Client: The target is a bacterial CSD domain-containing protein: MAQGTVKWFNGAKGFGFITPEGGGADLFVHSSALGGDLQRLEDGQSVRFTVTQGAKGLQATEVSTC

The starting nanobody, numbered sequentially along its chain, is: QVQLQESGGGLVQPGGSLRLSCTASESISNVIERGWYRQISGKERELVARILPYIEREDYSDSVKGRFTITRDNTKNTVYLQMNSLKRGDTAVYYCNADWTVNSPRPEIWGQGTQVTVSS

A model of the two together, with the target as the first chain:
């Protein structure tokens, strides 16, 4: 799994972006891809996730806090 | 600067249909959301329907599921809201919305609104 930092997350709309550790393109994250009981993310939060290739670019799935 | 223009609102009887259009003034790259929200008089703006291209998903509020359909024509920079089986409770000002930047701060853009009135 990869690690990164939440760039921003809009809790009302349920999506945001993660800046991956070590560089690379920011990853889209939707609230449906959050693991466990996690319903939202906070800006600047450290997270762990799986990188998935989507139609519009990289996405984060199975996202959890670390 | 990108602007959104709604059209297609009006007066319709219960059970009737309308199709709303929302055209962006230019092509938008990195679209996160294109959507329709509404403001019923005396209430806060609420989601009606949206398209989330990153996950190829369409969301609808429970109150409109099965009656409304959102679609997109990227060649015309336009999203549509097909509204069928309209009810008096659908009376509202309908606004289209786009969210298309990954940078911070993130300005949302909204149309001016189009009135939909369902009345006999």
């Amino acid at each position: 799994m990869a690690q990164g930092t939440v760039k921003w997350f809009n809790g009302a709309k349920g999506f945001g972006f993660i800046t991956p550790e070590g560089g690379g393109a920011d990853l889209f994250v939707h609230s449906s891809a959050l693991g466990g009981d996690l319903q939202r993310l906070e800006d600047g939060q450290s997270v762990r996730f799986t990188v998935t290739q989507g139609a519009k670019g990289l996405q984060a799935t199975e996202v959890s806090t670390c | 600067q990108v602007q959104l223009q709604e059209s297609g609102g009006g007066l319709v009887q219960p059970g009737g249909s309308l199709r709303l259009s929302c055209t962006a003034s230019e092509s938008i790259s990195n679209v996160i959301e294109r959507g329709w929200y509404r403001q019923i008089s005396g209430k806060e703006r609420e989601l009606v329907a949206r398209i989330l291209p990153y996950i190829e998903r369409e969301d609808y509020s429970d109150s409109v599921k099965g009656r409304f359909t959102i679609t997109r024509d990227n060649t015309k920079n336009t999203v549509y809201l097909q509204m069928n089986s309209l009810k008096r409770g659908d009376t509202a000002v309908y606004y289209c919305n786009a969210d298309w930047t990954v940078n911070s701060p993130r300005p949302e853009i909204w149309g001016q609104g189009t009135q939909v009135t369902v009345s006999s």

Consultant: All the structures and binding outcomes we discuss are computed, and none is measured.

Client: Give me a call on the first trial, E33A/P107V: keep, cut, or indifferent?

Consultant: Keep; predicted binding improves, making this the baseline. In CDR1, Ala33 retains Glu33's packing on the target's Phe15 but gives up a salt bridge to its Lys13, which the binder's Asp99 now touches. Position 107, in CDR3, makes no steady contact either way. Neither substitution can be credited alone.

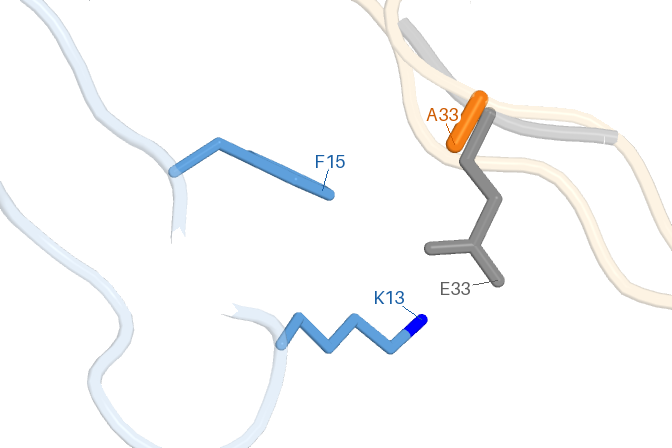
E33A beside target Lys13 and Phe15, with the old side chain gray, the new one orange and target residues blue. Throughout, dashed lines are the polar contacts of just the one model drawn; the text counts only contacts that most of the models share.

Client: True or false: Y54T/N97Y/R106G would outperform the baseline.

Consultant: False; it is predicted to underperform badly, with no reliable bound arrangement. In the baseline, CDR2's Tyr54 lies against target Phe17, Phe28 and Lys56, while in CDR3 Asn97 hydrogen-bonds to Lys13 and Arg106 rests on Trp8. Disturbing all three may remove too much support.

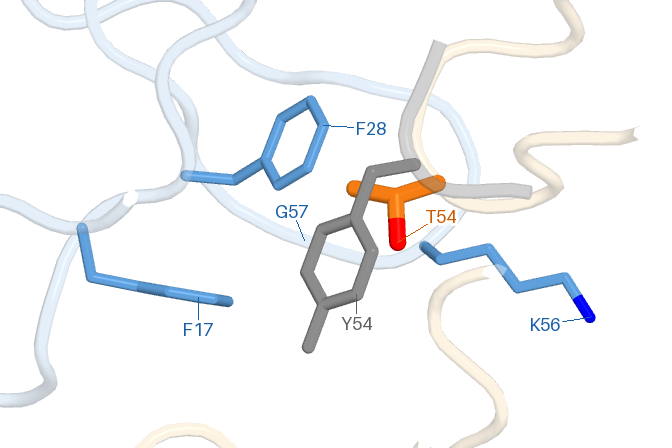
Y54T with target Phe17, Phe28, Lys56 and Gly57.

Client: Would R106Q alone bind weaker than the baseline, or stronger?

Consultant: Stronger, by prediction, so it carries forward. Arg106 puts a positive charge near the target's positive Lys13. Neutral glutamine keeps the packing on target Trp8 and adds a hydrogen bond to Asn10, so it plausibly trades repulsion for attraction. The binder's Arg72 also no longer sits near target Lys56.

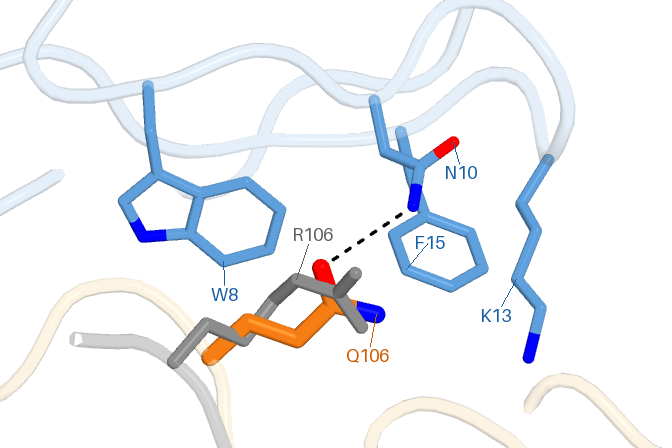
R106Q with target Trp8, Asn10, Lys13 and Phe15.

Client: What's your call on P105R?

Consultant: Keep; modelled binding improves, and the baseline takes it. Both residues only graze target Trp8, so their own contacts don't explain the gain. The binder's Ser104 now packs on target Asp26, while its Ile32 leaves Phe17. Removing a rigid proline may let CDR3 settle differently.

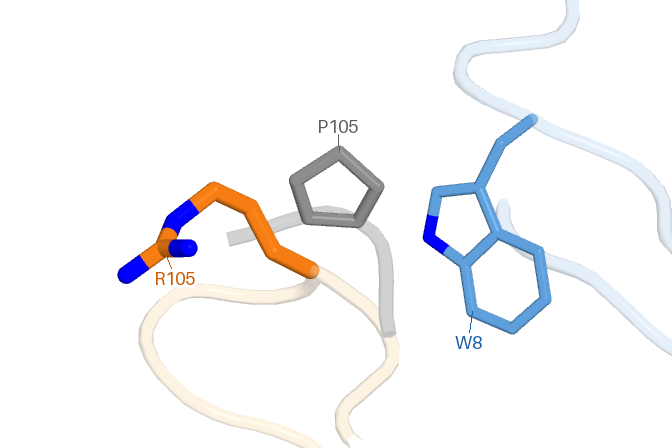
P105R with target Trp8.

Client: True or false: P53Y would beat the baseline.

Consultant: False; the two are predicted to tie, so Pro53 stays. Either side chain leans on target Lys56. The binder's neighboring Leu52 picks up target His30, with no evident benefit.

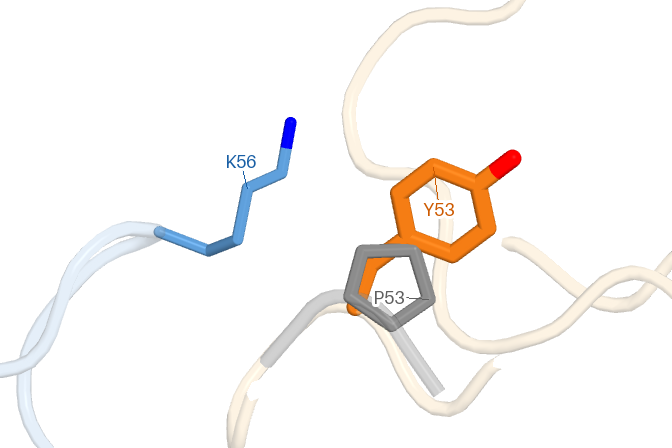
P53Y with target Lys56.

Client: Would S104I bind weaker or stronger?

Consultant: Neither; predicted binding is roughly equal, and Ser104 remains. Both residues pack on target Lys7, Phe17 and Asp26, with a backbone hydrogen bond to Trp8. Isoleucine cannot make serine's hydrogen bond to Asp26, and the binder's Ala33 and Asn103 lose contacts with Phe15 and Lys7, respectively. Extra hydrophobic surface may just offset those losses.

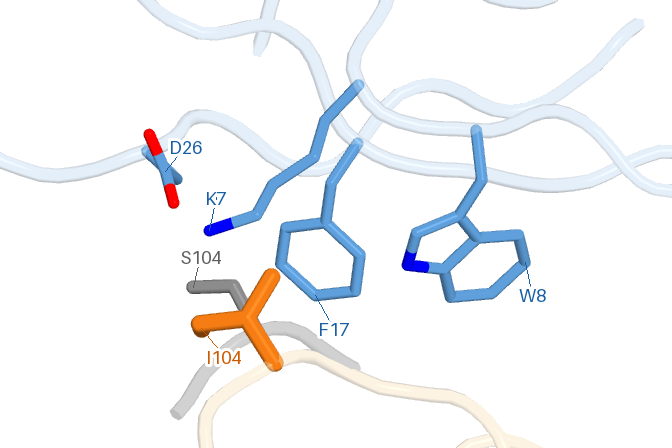
S104I with target Lys7, Trp8, Phe17 and Asp26.

Client: Keep, cut, or indifferent on E56V/S104Y/R105L?

Consultant: Keep; computed binding improves, and all three enter the baseline. Tyr104 loses serine's hydrogen bond to target Asp26 but extends the packing to Ala25. Leu105 lies against target Lys7, where Arg105 only brushed Trp8, though the binder's Asn103 loses its backbone bond to Lys7. In CDR2, Val56 has less contact with target Ala55 than glutamate does. Broader CDR3 packing is a plausible cause, but this trial cannot separate the three.

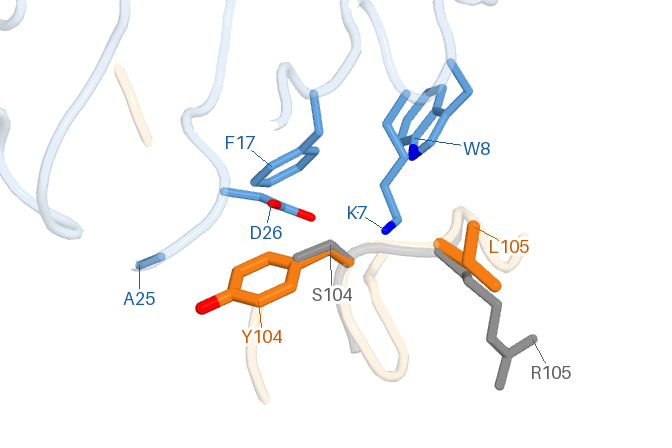
S104Y and R105L with target Lys7, Trp8, Phe17, Ala25 and Asp26.

Client: True or false: I32L/R50F/Y104W would outperform that baseline.

Consultant: False; it falls far behind in the predictions. Leu32 adds target Phe17 to isoleucine's partners, Trp8, Phe15 and Phe28, and Trp104 touches what tyrosine does. Phe50 packs on target Lys13 but cannot replace Arg50's hydrogen bond to that residue's backbone. The binder's Tyr54 also loses Phe17, and its Gln106 loses the bond to Asn10. The missing hydrogen bonds are suspects, without any one substitution being isolated.

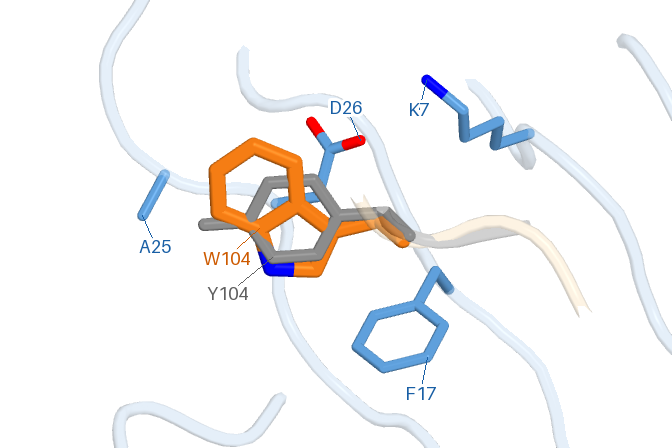
Y104W with target Lys7, Phe17, Ala25 and Asp26.

Client: Would D99Y bind weaker or stronger?

Consultant: Weaker, according to the predictions. CDR3's Asp99 packs on target Lys13 and Phe15 and forms a salt bridge with the lysine. Tyrosine keeps the packing, reaches Trp8 and hydrogen-bonds to Asn10, but has no charge. The binder's Tyr37 gains a bond to Lys13, while its Asn97 and Gln106 lose theirs to Lys13 and Asn10. The new contacts apparently don't repay the losses.

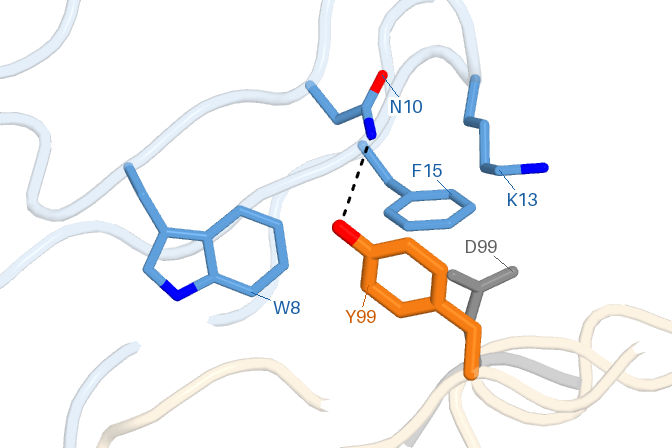
D99Y with target Trp8, Asn10, Lys13 and Phe15.

Client: And your call on D99S?

Consultant: Cut; predicted binding worsens sharply, and no dependable placement on the target emerges. Serine is uncharged and shorter than aspartate, so it may sacrifice both the salt bridge to target Lys13 and the packing on Phe15.

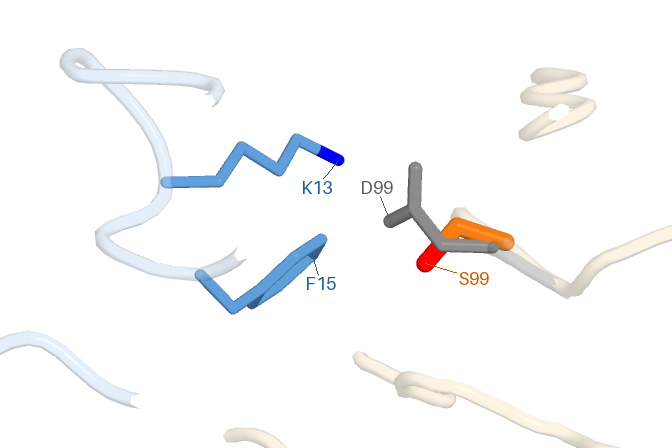
D99S laid onto the earlier design's pose, with target Lys13 and Phe15.

Client: True or false: P53F/D99Y would beat the baseline.

Consultant: False; it is predicted to do much worse. Phe53 only skims target Ala55 and Lys56, whereas proline packs on Lys56. Tyr99 again bonds to target Asn10 and forfeits the salt bridge. Despite some gains elsewhere, the binder's Asn97 loses its bond to Lys13, Thr101 leaves Phe17, and Tyr104 loses its backbone bond to Trp8. The drop exceeds that of D99Y alone, suggesting Phe53 adds a cost in this combination.

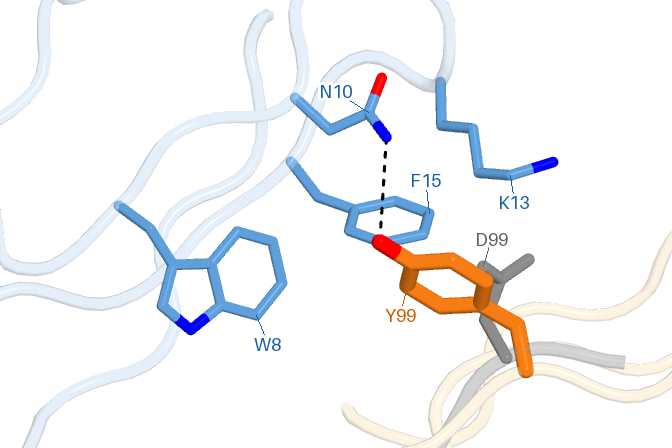
D99Y with target Trp8, Asn10, Lys13 and Phe15.

Client: Would Y54F bind weaker or stronger?

Consultant: Neither; the predictions are about level, so Tyr54 stays. Phenylalanine preserves the packing on target Phe17, Phe28 and Lys56 and the backbone hydrogen bond to Gln59, and the binder's Ile55 gains contact with Phe28. Tyrosine's hydroxyl therefore looks dispensable.

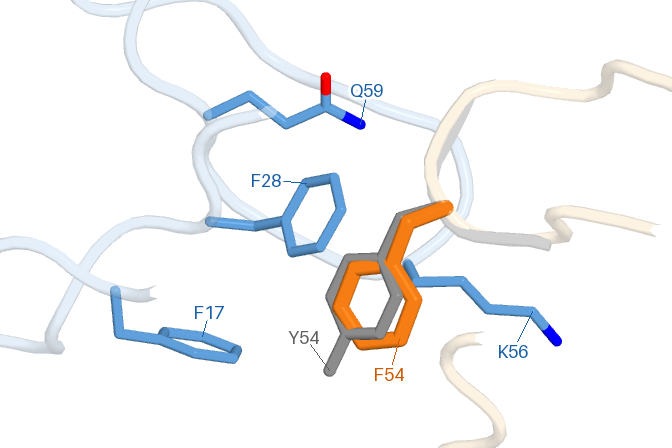
Y54F with target Phe17, Phe28, Lys56 and Gln59.

Client: Keep, cut, or indifferent on D99N?

Consultant: Cut; modelled binding worsens. Asparagine has nearly aspartate's shape, still packs on target Phe15 and hydrogen-bonds to Lys13, as the binder's Tyr37 now does too. The salt bridge is gone, however. Since tyrosine and serine also fall short, the negative charge is probably what matters.

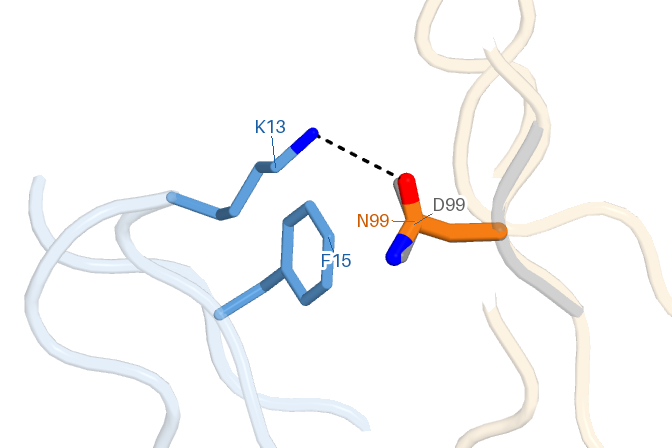
D99N with target Lys13 and Phe15.

Client: True or false: V56L/E108L would outperform the baseline.

Consultant: False; predicted binding is far weaker. Leu56 rests more fully on target Ala55 than valine does. In CDR3, Leu108 hardly reaches target Lys13, with which Glu108 forms a salt bridge, and the binder's Asn97 loses its bond to that lysine too. Losing these polar partners is the likelier cause, though neither substitution is tried alone.

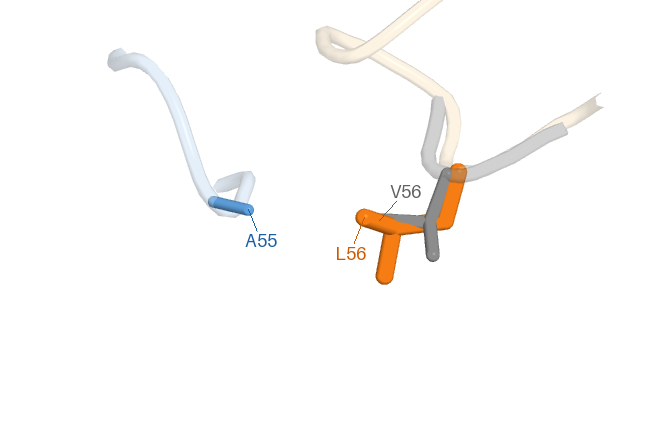
V56L with target Ala55.

Client: Would I55L/Q106Y bind weaker or stronger?

Consultant: Neither; the computed result is roughly equal, and the baseline stands. In CDR2, Leu55 adds target Phe28 to isoleucine's contact with His30. Tyr106 keeps glutamine's Trp8 packing and Asn10 hydrogen bond while spreading onto Asn10 and Phe15. The binder's Ile32 also regains Phe17, yet the wider contact brings no clear advantage.

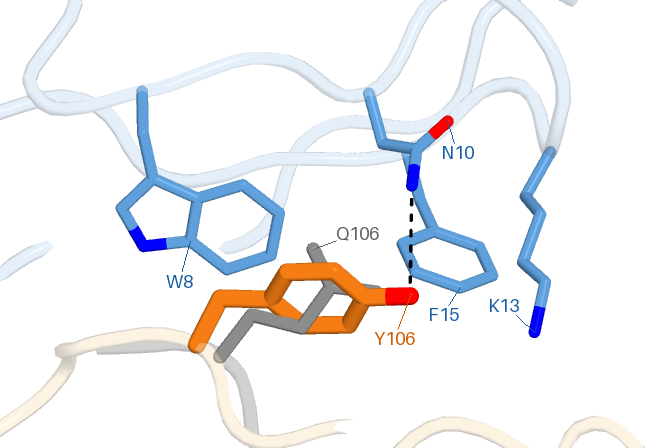
Q106Y with target Trp8, Asn10, Lys13 and Phe15.

Client: What's your call on Y104I?

Consultant: Cut; predicted binding worsens. Isoleucine holds on to target Lys7, Phe17 and Asp26 and the backbone bond to Trp8, but misses Ala25. The binder's Leu105 also comes off Lys7, and its Ala33 off Phe15. Given isoleucine's earlier tie with serine, tyrosine's broad ring seems to offer more than hydrophobicity alone.

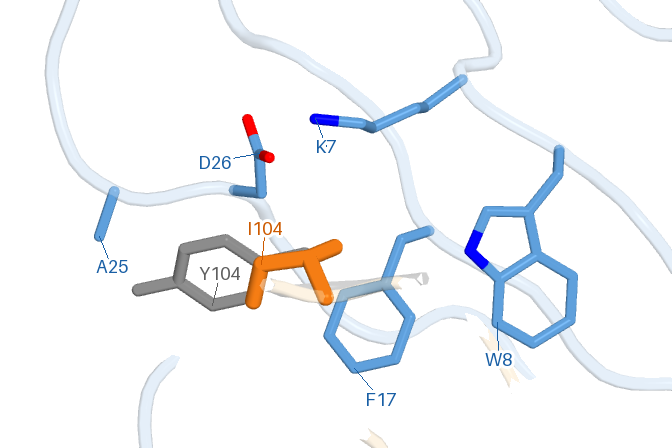
Y104I with target Lys7, Trp8, Phe17, Ala25 and Asp26.

Client: True or false: Q106Y alone would beat the baseline.

Consultant: False; the prediction is a tie, so Gln106 stays. Tyrosine again adds packing on target Asn10 and Phe15, while the binder's Ala33 loses Phe15. Both glutamine and tyrosine are neutral, cover Trp8 and hydrogen-bond to Asn10, which may be all this position needs.

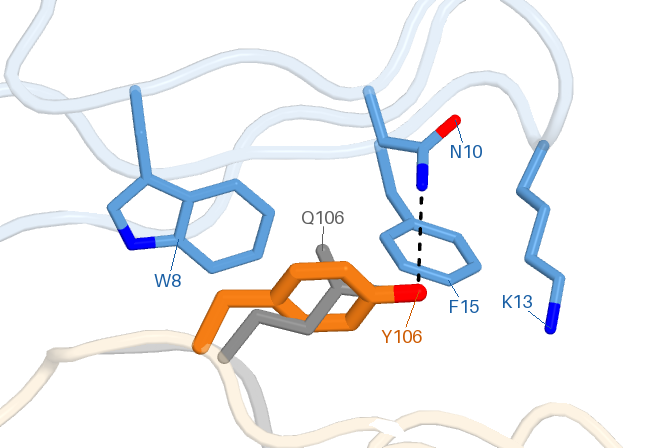
Q106Y with target Trp8, Asn10, Lys13 and Phe15.

Client: Which design comes out best overall?

Consultant: The one from the seventh trial, which differs from the start by E33A/E56V/S104Y/P105L/R106Q/P107V. It has a confidently modelled interface and is predicted to bind far better than the starting nanobody.

Its sequence is: QVQLQESGGGLVQPGGSLRLSCTASESISNVIARGWYRQISGKERELVARILPYIVREDYSDSVKGRFTITRDNTKNTVYLQMNSLKRGDTAVYYCNADWTVNYLQVEIWGQGTQVTVSS

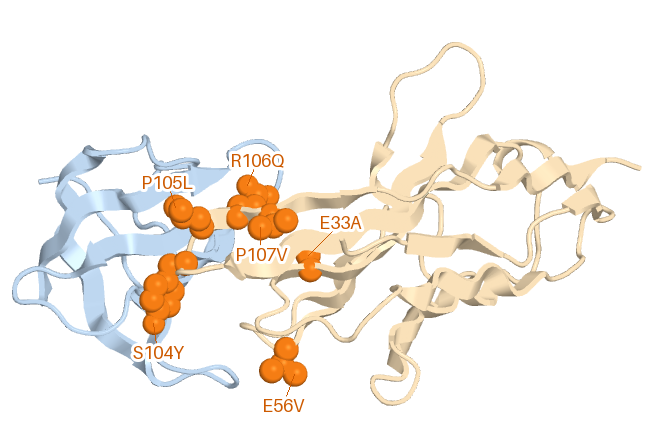
The final complex, with the target pale blue, the binder pale orange and side chains that differ from the start as orange spheres.

Client: So what does this target want from a binder?

Consultant: The predictions favor polar, partly acidic partners around the target's Lys13. The binder's Asp99 and Glu108 form salt bridges with it, Asn97 hydrogen-bonds to it, and Arg50 bonds to its backbone. The case for Asp99 is firmest, because the other three change only in combinations.

They also favor covering the target's exposed aromatics, Trp8, Phe15, Phe17 and Phe28. The binder does this with hydrophobic Ile32 and Leu52, small Ala33 and Thr101, and a ring at 54, where tyrosine and phenylalanine serve equally. At 104, tyrosine is preferred to isoleucine, spanning target Lys7, Phe17, Ala25 and Asp26, with the binder's Leu105 alongside on Lys7. Position 106 suits a neutral side chain that packs on target Trp8 and hydrogen-bonds to Asn10.

The predictions argue against arginine at 106, removing the charge at 99, and trading the polar partners of target Lys13 for hydrophobic bulk. Larger rings at 53 and 106 bring no predicted gain, so added contact alone is a poor reason to keep a substitution.